Antibody Fv design against a DUF1937 domain-containing protein

The target is a DUF1937 domain-containing protein from unclassified Lentisphaerota, and the starting design is an antibody Fv.

Target sequence: MIYLASPYSDPDLMVRQQRFLMVCREAANLMRQGEMVYSPIAHGHCISRCGLPFDADYWDAHSRLMLARCESLAVVRLPGWETSVGVQREIEMAKTMGIPIRHVAPRENAPAGAEA

Starting design: VH: EVQLQESGPSLVKPSQTLSLTCSVTGDSIEYNIWSWIRKFPGNKLEYMGYIFLADYTNYHPSLKSRISITRDTSKNQHYLQLSSVTTEDTATYYCANLIKPYWGEGTLVTVSA VL: DIVLTQSPATLSVTPGDSVSLSCRASQSVSLALHWYQQKSHESPRLLIKYGKKLFSGIPSRFSGSGSGTDFTLSINSVETEDFGMYFCQQGYTDTVTFGGGTKLEIK

Here is the predicted structure of the unmutated complex.
Amino acid sequence: MIYLASPYSDPDLMVRQQRFLMVCREAANLMRQGEMVYSPIAHGHCISRCGLPFDADYWDAHSRLMLARCESLAVVRLPGWETSVGVQREIEMAKTMGIPIRHVAPRENAPAGAEA
Amino acid sequence: EVQLQESGPSLVKPSQTLSLTCSVTGDSIEYNIWSWIRKFPGNKLEYMGYIFLADYTNYHPSLKSRISITRDTSKNQHYLQLSSVTTEDTATYYCANLIKPYWGEGTLVTVSA
Amino acid sequence: DIVLTQSPATLSVTPGDSVSLSCRASQSVSLALHWYQQKSHESPRLLIKYGKKLFSGIPSRFSGSGSGTDFTLSINSVETEDFGMYFCQQGYTDTVTFGGGTKLEIK
């Protein structure tokens, strides 16, 4: 299973909504290729909307448990990934656990107006 | 360059449904958040709601009984419907992405008998 | 809803004056407060994000300050192109709200 790291935290809820949407797209793209993917953001975004904190400090223990069960960490290079505190924490966790780290370029959206 | 263009009737009668189209060029609507905002006479702005994904909408509580925001990714368009309009719904209507941001040019809709 | 109260409602100035516009939130919005300009017959234009971050392409005479509940937009040496409406907007909650606006007009 691949742990998919992406940027999330922002004081503006609409930014968090956009970031959730973008990582869901990237996770789906990897899953269509046959990968088994865990995204902490795809998992936690809606749960946090039920009155839990959205910050990395609150979710750290959950993310550590899940990463320990993954074969690799994939960092998707969505806007804000370079300065994301959450992504940097996950990189350091993977290094400590000896889990391989790779980077993934975001995939472009399907062409607009096309029928499948 | 991304462009947003509102279109639809400029005059609507009370009790009818106001229907507007936002046409987007230069970016796909599929994985973006699309909002509708209106400006009343007197320069007051009201956020109406948004859509991201076909069945993922959020509406201002004061409008949720009357509003529908939908999209068609094959046409790269999203739509506003506001039912049971009154003269108080007269406003300039904008489609927008508040994150990038992108704003449409706006379209004046007058509700009048 | 989070109410954003802008003051003054109207500000009459001469080009070259420096001004400050206030936006007060009814509860904390952290840094999720943004400033827009809207001139007659134009769409809103983003000036400042996150209370103080100058948006790309905006002149440096615009600046913002504050966090939580009290925010200020400052214009150092107003130019003739700066006259128009100014709105604050909060994105802290699902129910996005705008302030009532401040009209900046020539004296």

All structures and binding effects reported here are computed predictions, not measurements. Numbering runs sequentially along each chain. H: and L: mark the binder's heavy and light chains, and unprefixed residues belong to the target.

The Fv sits across a target loop, Asp10 to Asp12, and the helical stretch from Leu13 to Arg25. The light chain holds the loop: L:Tyr50 hydrogen-bonds to Asp10, L:His34 to Asp12, and L:Leu31 and L:Ala32 lie against Pro11. L:Gly91 pairs backbone to backbone with Leu13, and L:Asp94 forms a salt bridge with Arg49. The heavy chain covers the helix, with H:Ile33, H:Tyr50 and H:Ile99 around Met14, and H:Phe52 and H:Leu53 against Leu21. Each step changes the template, the best design so far, and is compared with it.

Step 1. H:N58R replaces a CDR-H2 asparagine that has no steady contact with the target. The model marks this as probably a neutral change, and the template stays. The arginine finds no lasting partner either, which likely explains the indifference. Elsewhere, H:Asn32 and H:Asn97 form hydrogen bonds to Gln18 and H:Ile99 reaches Val15, with no net predicted benefit.

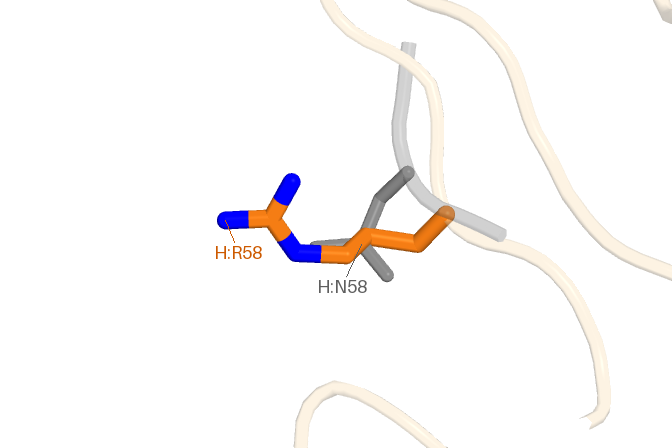
H:N58R with the old side chain in gray and the new in orange; target residues, blue in these close-ups, are too distant to appear here. These views use one predicted model apiece and draw its polar contacts as dashes; the text counts only contacts that most of the models share.

Step 2. H:S28P, L:S30F and L:Y92P go in together. In CDR-H1, H:Ser28 rests against Asn109, while L:Ser30 in CDR-L1 grazes Pro11 and L:Tyr92 in CDR-L3 grazes Pro11 and Leu13. The mutant is predicted to be strongly affinity-reducing and is dropped. The model cannot place it reliably, so there are no new contacts to read. Proline restricts the backbone, and next to L:Gly91 it could disturb the pairing with Leu13, but any of the changes may be responsible.

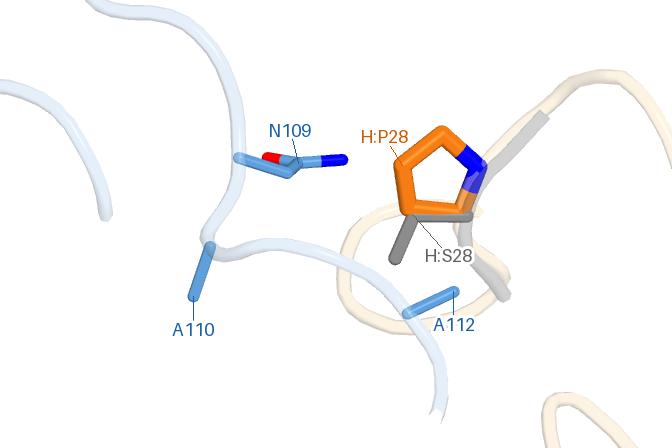
H:S28P near Asn109, Ala110 and Ala112, with the variant laid onto the template's pose.

Step 3. L:T93E puts a negative charge in CDR-L3, where the threonine only brushes Leu13. As a result, predicted affinity holds, and the template is unchanged. The glutamate brushes Leu13 in the same way and gains no charged partner. The position seems too peripheral for this swap to matter.

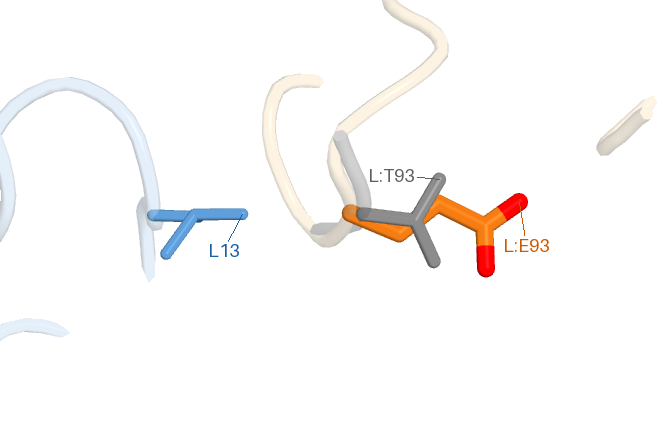
L:T93E beside Leu13.

Step 4. H:Y50F removes a CDR-H2 hydroxyl from a residue that contacts Met14 and hydrogen-bonds to Gln17. With it come H:L53Y and L:L31P, at leucines touching Leu21 and Pro11 respectively. Our model estimates that the set diminishes binding, so it is discarded. The pose shifts: H:Phe50 meets Met14 and Gln17 without the hydrogen bond, H:Tyr53 lies against Arg25 instead of Leu21, and L:Pro31 stays on Pro11. H:Tyr31 loses its backbone bond to Gln18. Trading a leucine-to-leucine contact for a bulky ring may unsettle the fit along the helix, though no change is isolated.

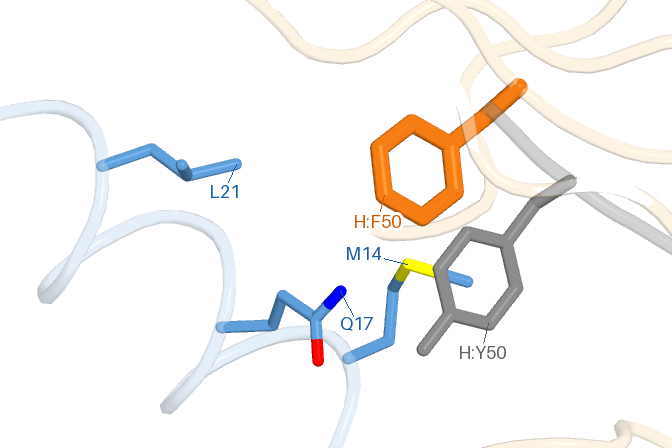
H:Y50F with Met14, Gln17 and Leu21.

Step 5. H:I33L alters a CDR-H1 residue touching Met14, Gln17 and Gln18, and H:Y56V shrinks a CDR-H2 residue with no stable target contact. Modeling suggests that the binder gains affinity, and this design becomes the template. H:Leu33 now contacts only Met14, while H:Val56 reaches Leu21. H:Tyr47 joins in at Met14, and H:Tyr50 loosens its hold on Met14 and Gln17. Compact aliphatic side chains plausibly suit this nonpolar face of the helix, but the two changes share the credit.

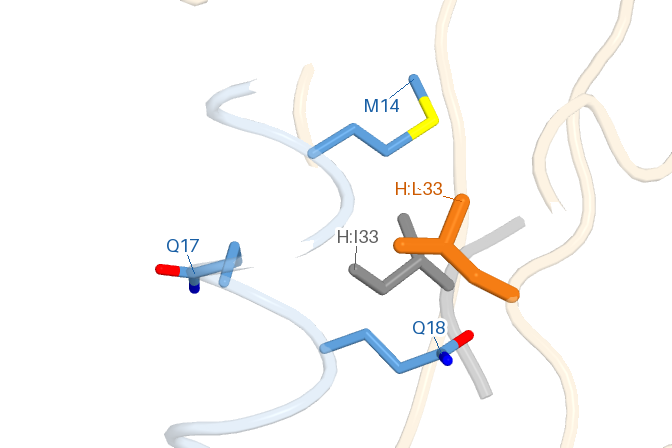
H:I33L with Met14, Gln17 and Gln18.

Step 6. H:S28L, H:Y50W and L:D94R are combined. In this template H:Ser28 has no persistent contact, H:Tyr50 skims Met14 and Gln17, and L:Asp94 touches Leu13 and pairs with Arg49. Carrying these changes, the binder is expected to attach about as firmly as before, and they are not kept. H:Trp50 lies against Gln17 and Leu21, and H:Leu28 grazes Asn109. L:Arg94 replaces the salt bridge with a positive charge near Arg49. Added packing may offset that repulsion, or both effects may be small.

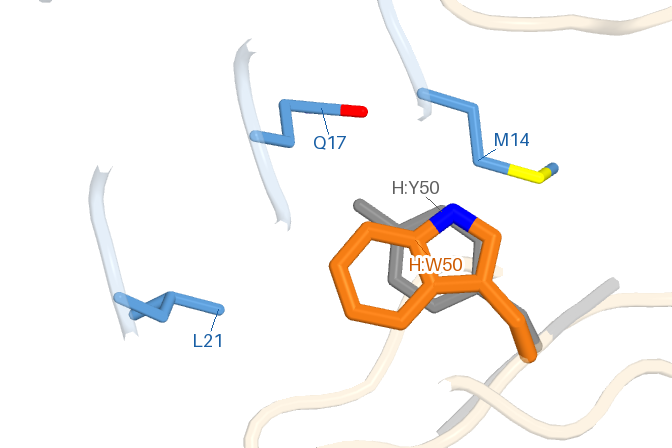
H:Y50W with Met14, Gln17 and Leu21.

Step 7. H:L33F alone enlarges the leucine that contacts Met14. The prediction is that this is probably a worse binder, and the leucine stays. The ring touches Met14, Gln17 and Gln18, and H:Tyr50 returns to Met14. A wider set of contacts need not mean a better fit: a rigid aromatic ring probably crowds a space that leucine fills comfortably.

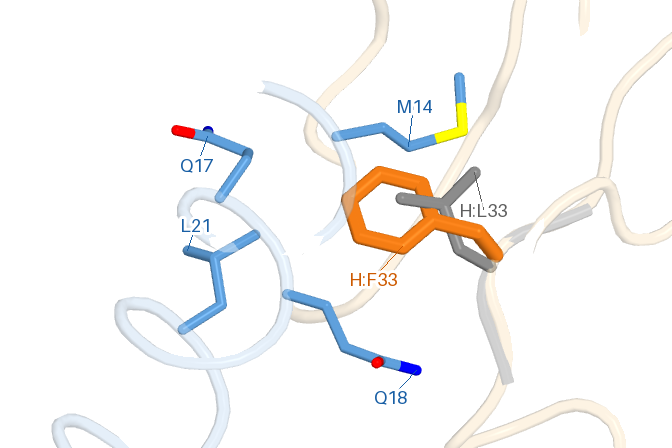
H:L33F with Met14, Gln17, Gln18 and Leu21.

Step 8. H:Y31R replaces a CDR-H1 tyrosine lying against Arg25 and Glu108, and L:Y92V trims a side chain at the fringe of Pro11, Asp12 and Leu13. The mutant is classed as affinity-neutral in the prediction, so the template stands. H:Arg31 forms a salt bridge with Glu108 but gives up Arg25, and L:Val92 remains marginal. H:Leu33 adds packing and a backbone bond to Gln18. A salt bridge at the rim competes with water and may only repay the lost aromatic contact.

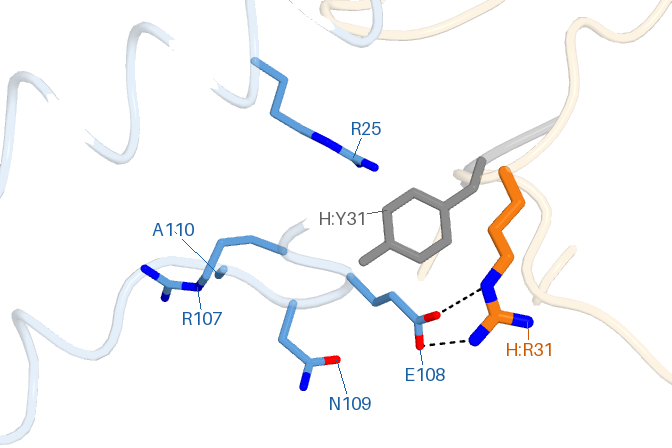
H:Y31R with Arg25, Arg107, Glu108 and Asn109.

Step 9. H:F52Y adds a hydroxyl to the CDR-H2 ring that covers Gln18, Leu21 and Met22, while L:Y92W enlarges the tyrosine skirting Pro11 to Leu13. As a result, computed affinity decreases, and both are dropped. H:Tyr52 now meets Phe20 and Leu21, H:Leu53 loses Met22 and Arg25, and L:Trp92 rests on Pro11. New hydrogen bonds to Gln17 and Gln18 appear elsewhere but do not compensate. The hydroxyl may push the ring off its nonpolar seat, although the tryptophan could also contribute.

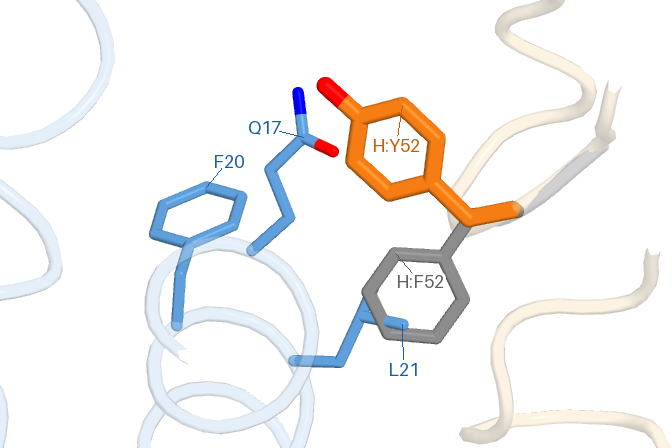
H:F52Y with Gln17, Phe20 and Leu21, the old binder laid onto the new pose.

Step 10. H:L33F returns, joined by H:I99V and L:D94K. H:Leu33 contacts Met14, H:Ile99 in CDR-H3 touches Met14, Val15 and Gln18, and L:Asp94 meets Leu13 and bridges to Arg49. Our model estimates that binding is greatly diminished, and the template is retained. H:Phe33 again spans Met14, Gln17 and Gln18, the shorter H:Val99 loses Gln18, and L:Lys94 only grazes Leu13 and Gln17, with the salt bridge gone. The drop exceeds that of H:L33F alone, so the other changes probably add a cost. Charge reversal at L:94 is not a sufficient explanation, since step 6 tolerates an arginine there.

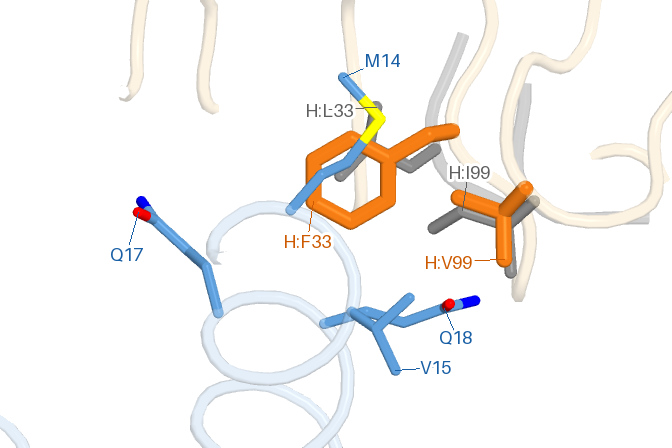
H:I99V and H:L33F with Met14, Val15, Gln17 and Gln18.

Step 11. H:F52N removes the ring over Gln18, Leu21 and Met22. L:Y50K replaces the CDR-L2 tyrosine that lies on Asp10 and Pro11 and hydrogen-bonds to Asp10. Modeling suggests that the binder loses affinity, and neither change is carried forward. H:Asn52 hydrogen-bonds to Gln17 and still touches Leu21, but H:Val56 loses Leu21. L:Lys50 forms a salt bridge with Asp10 and stays against Pro11. Both new residues find polar partners, so the likely cost is the lost aromatic surface at one or both sites.

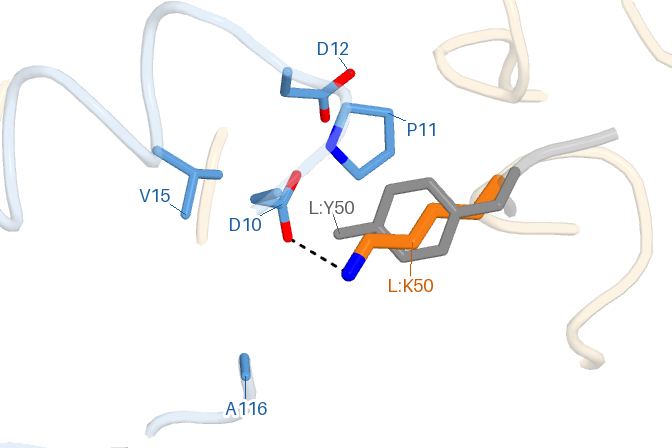
L:Y50K with Asp10, Pro11, Asp12 and Val15.

Step 12. H:A54E and H:N58R add charges at CDR-H2 positions with no steady target contact, and L:Y92S removes the ring at the edge of Pro11 to Leu13. Carrying these, the binder is predicted to attach more firmly, and it becomes the template. H:Glu54 forms a salt bridge with Arg25, which H:Tyr31 no longer lies against, while L:Ser92 stays peripheral. H:Arg58 sits near the like charge of Arg49, as H:Arg71 does near Arg25. The salt bridge is the most plausible source of the gain, given that H:N58R alone is neutral in step 1, but it is not tested separately.

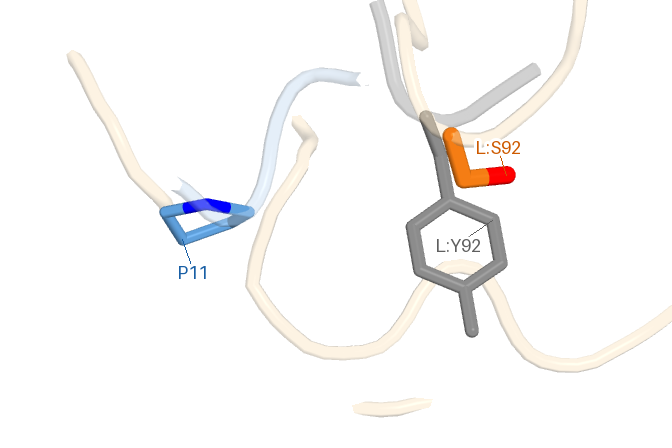
L:Y92S beside Pro11.

Step 13. H:Y50I replaces a tyrosine that, in the current template, hydrogen-bonds to Gln17. The model rates this as probably a better binder, and it is adopted as the template. H:Ile50 gives up the bond and sits against Met14, which H:Tyr47 leaves. H:Phe52 gains Met14 and Gln17 while releasing Met22, and H:Tyr31 regains its backbone bond to Gln18. This lone change suggests that a compact nonpolar fit at Met14 is worth more than the hydrogen bond, perhaps because it also makes room for H:Phe52.

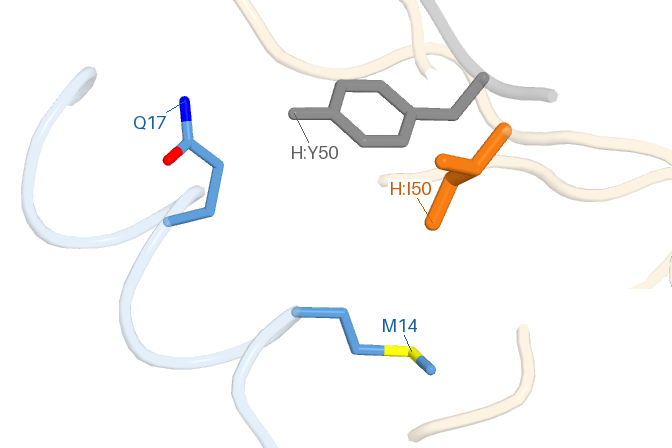
H:Y50I with Met14 and Gln17.

Step 14. H:Y31P, L:H34L and L:S92N are made together. H:Tyr31 hydrogen-bonds to Arg25 and, through its backbone, to Gln18. L:His34 in CDR-L1 hydrogen-bonds to Asp12, and L:Ser92 brushes Pro11, Leu13 and Arg16. The predicted classification is strongly affinity-reducing, and the template stays. No trustworthy bound arrangement emerges. Leucine cannot supply the bond to Asp12, and proline may distort CDR-H1, but these remain untested explanations.

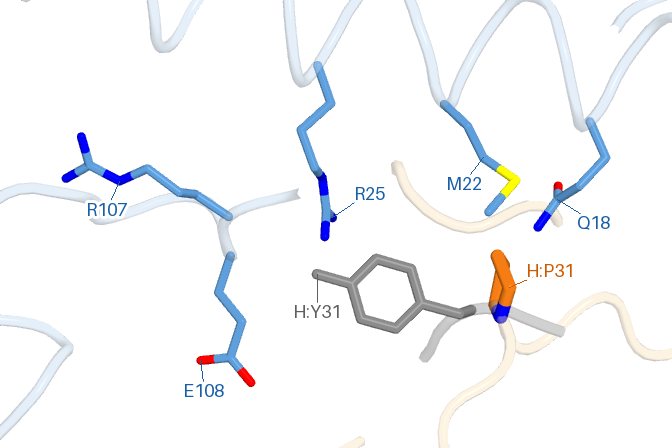
H:Y31P near Gln18, Met22, Arg25 and Glu108, with the variant laid onto the template's pose.

Step 15. H:L33R places a charge where leucine contacts Met14 and Gln18. As a result, predicted affinity decreases sharply, and the change is rejected. The arginine touches the same residues, and H:Tyr31 gains Met22, so the contacts alone do not explain the loss. Most likely a long, charged side chain is being buried beside Met14 without an acidic partner.

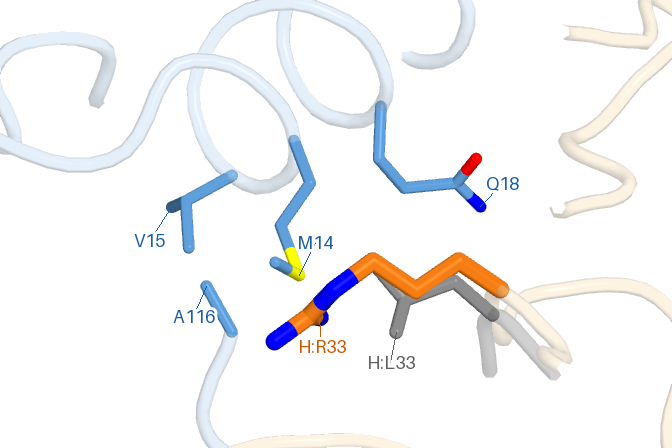
H:L33R with Met14, Val15 and Gln18.

The best design overall comes from step 13. It carries H:I33L, H:Y50I, H:A54E, H:Y56V, H:N58R and L:Y92S, and it is predicted to bind far better than the start, with a confidently modeled interface.

Final design: VH: EVQLQESGPSLVKPSQTLSLTCSVTGDSIEYNLWSWIRKFPGNKLEYMGIIFLEDVTRYHPSLKSRISITRDTSKNQHYLQLSSVTTEDTATYYCANLIKPYWGEGTLVTVSA VL: DIVLTQSPATLSVTPGDSVSLSCRASQSVSLALHWYQQKSHESPRLLIKYGKKLFSGIPSRFSGSGSGTDFTLSINSVETEDFGMYFCQQGSTDTVTFGGGTKLEIK

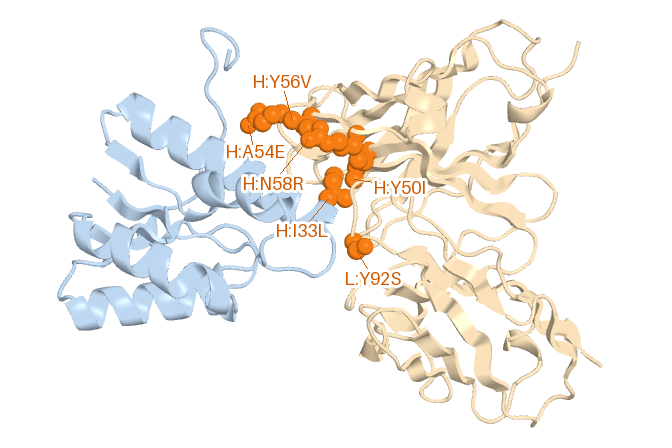
The final complex, with the target in pale blue, the binder in pale orange and the side chains that differ from the start as orange spheres.

Against this target, the predictions favor a close, nonpolar fit along the helix. Met14 is best met by aliphatic residues: leucine at H:33 and isoleucine at H:50, alongside H:Leu98 and H:Ile99. Leu21 is covered by H:Phe52, H:Leu53 and H:Val56. At the edge, Arg25 appears to suit acidic partners, supplied by H:Glu54 and H:Glu30.

The favored designs also keep the light chain's hold, with L:Tyr50 on Asp10 and Pro11, L:His34 on Asp12, the L:Gly91 backbone on Leu13 and L:Asp94 on Arg49, although none of these is tested alone. The H:58 and L:93 swaps make little predicted difference, and L:92 seems not to need a ring.

The clearest things to avoid are phenylalanine and, above all, arginine at H:33. On the weaker evidence of combined changes, the predictions also disfavor polar replacements for H:Phe52 and prolines in the contacting loops. An added hydrogen bond or salt bridge does not reliably help when it costs nonpolar packing.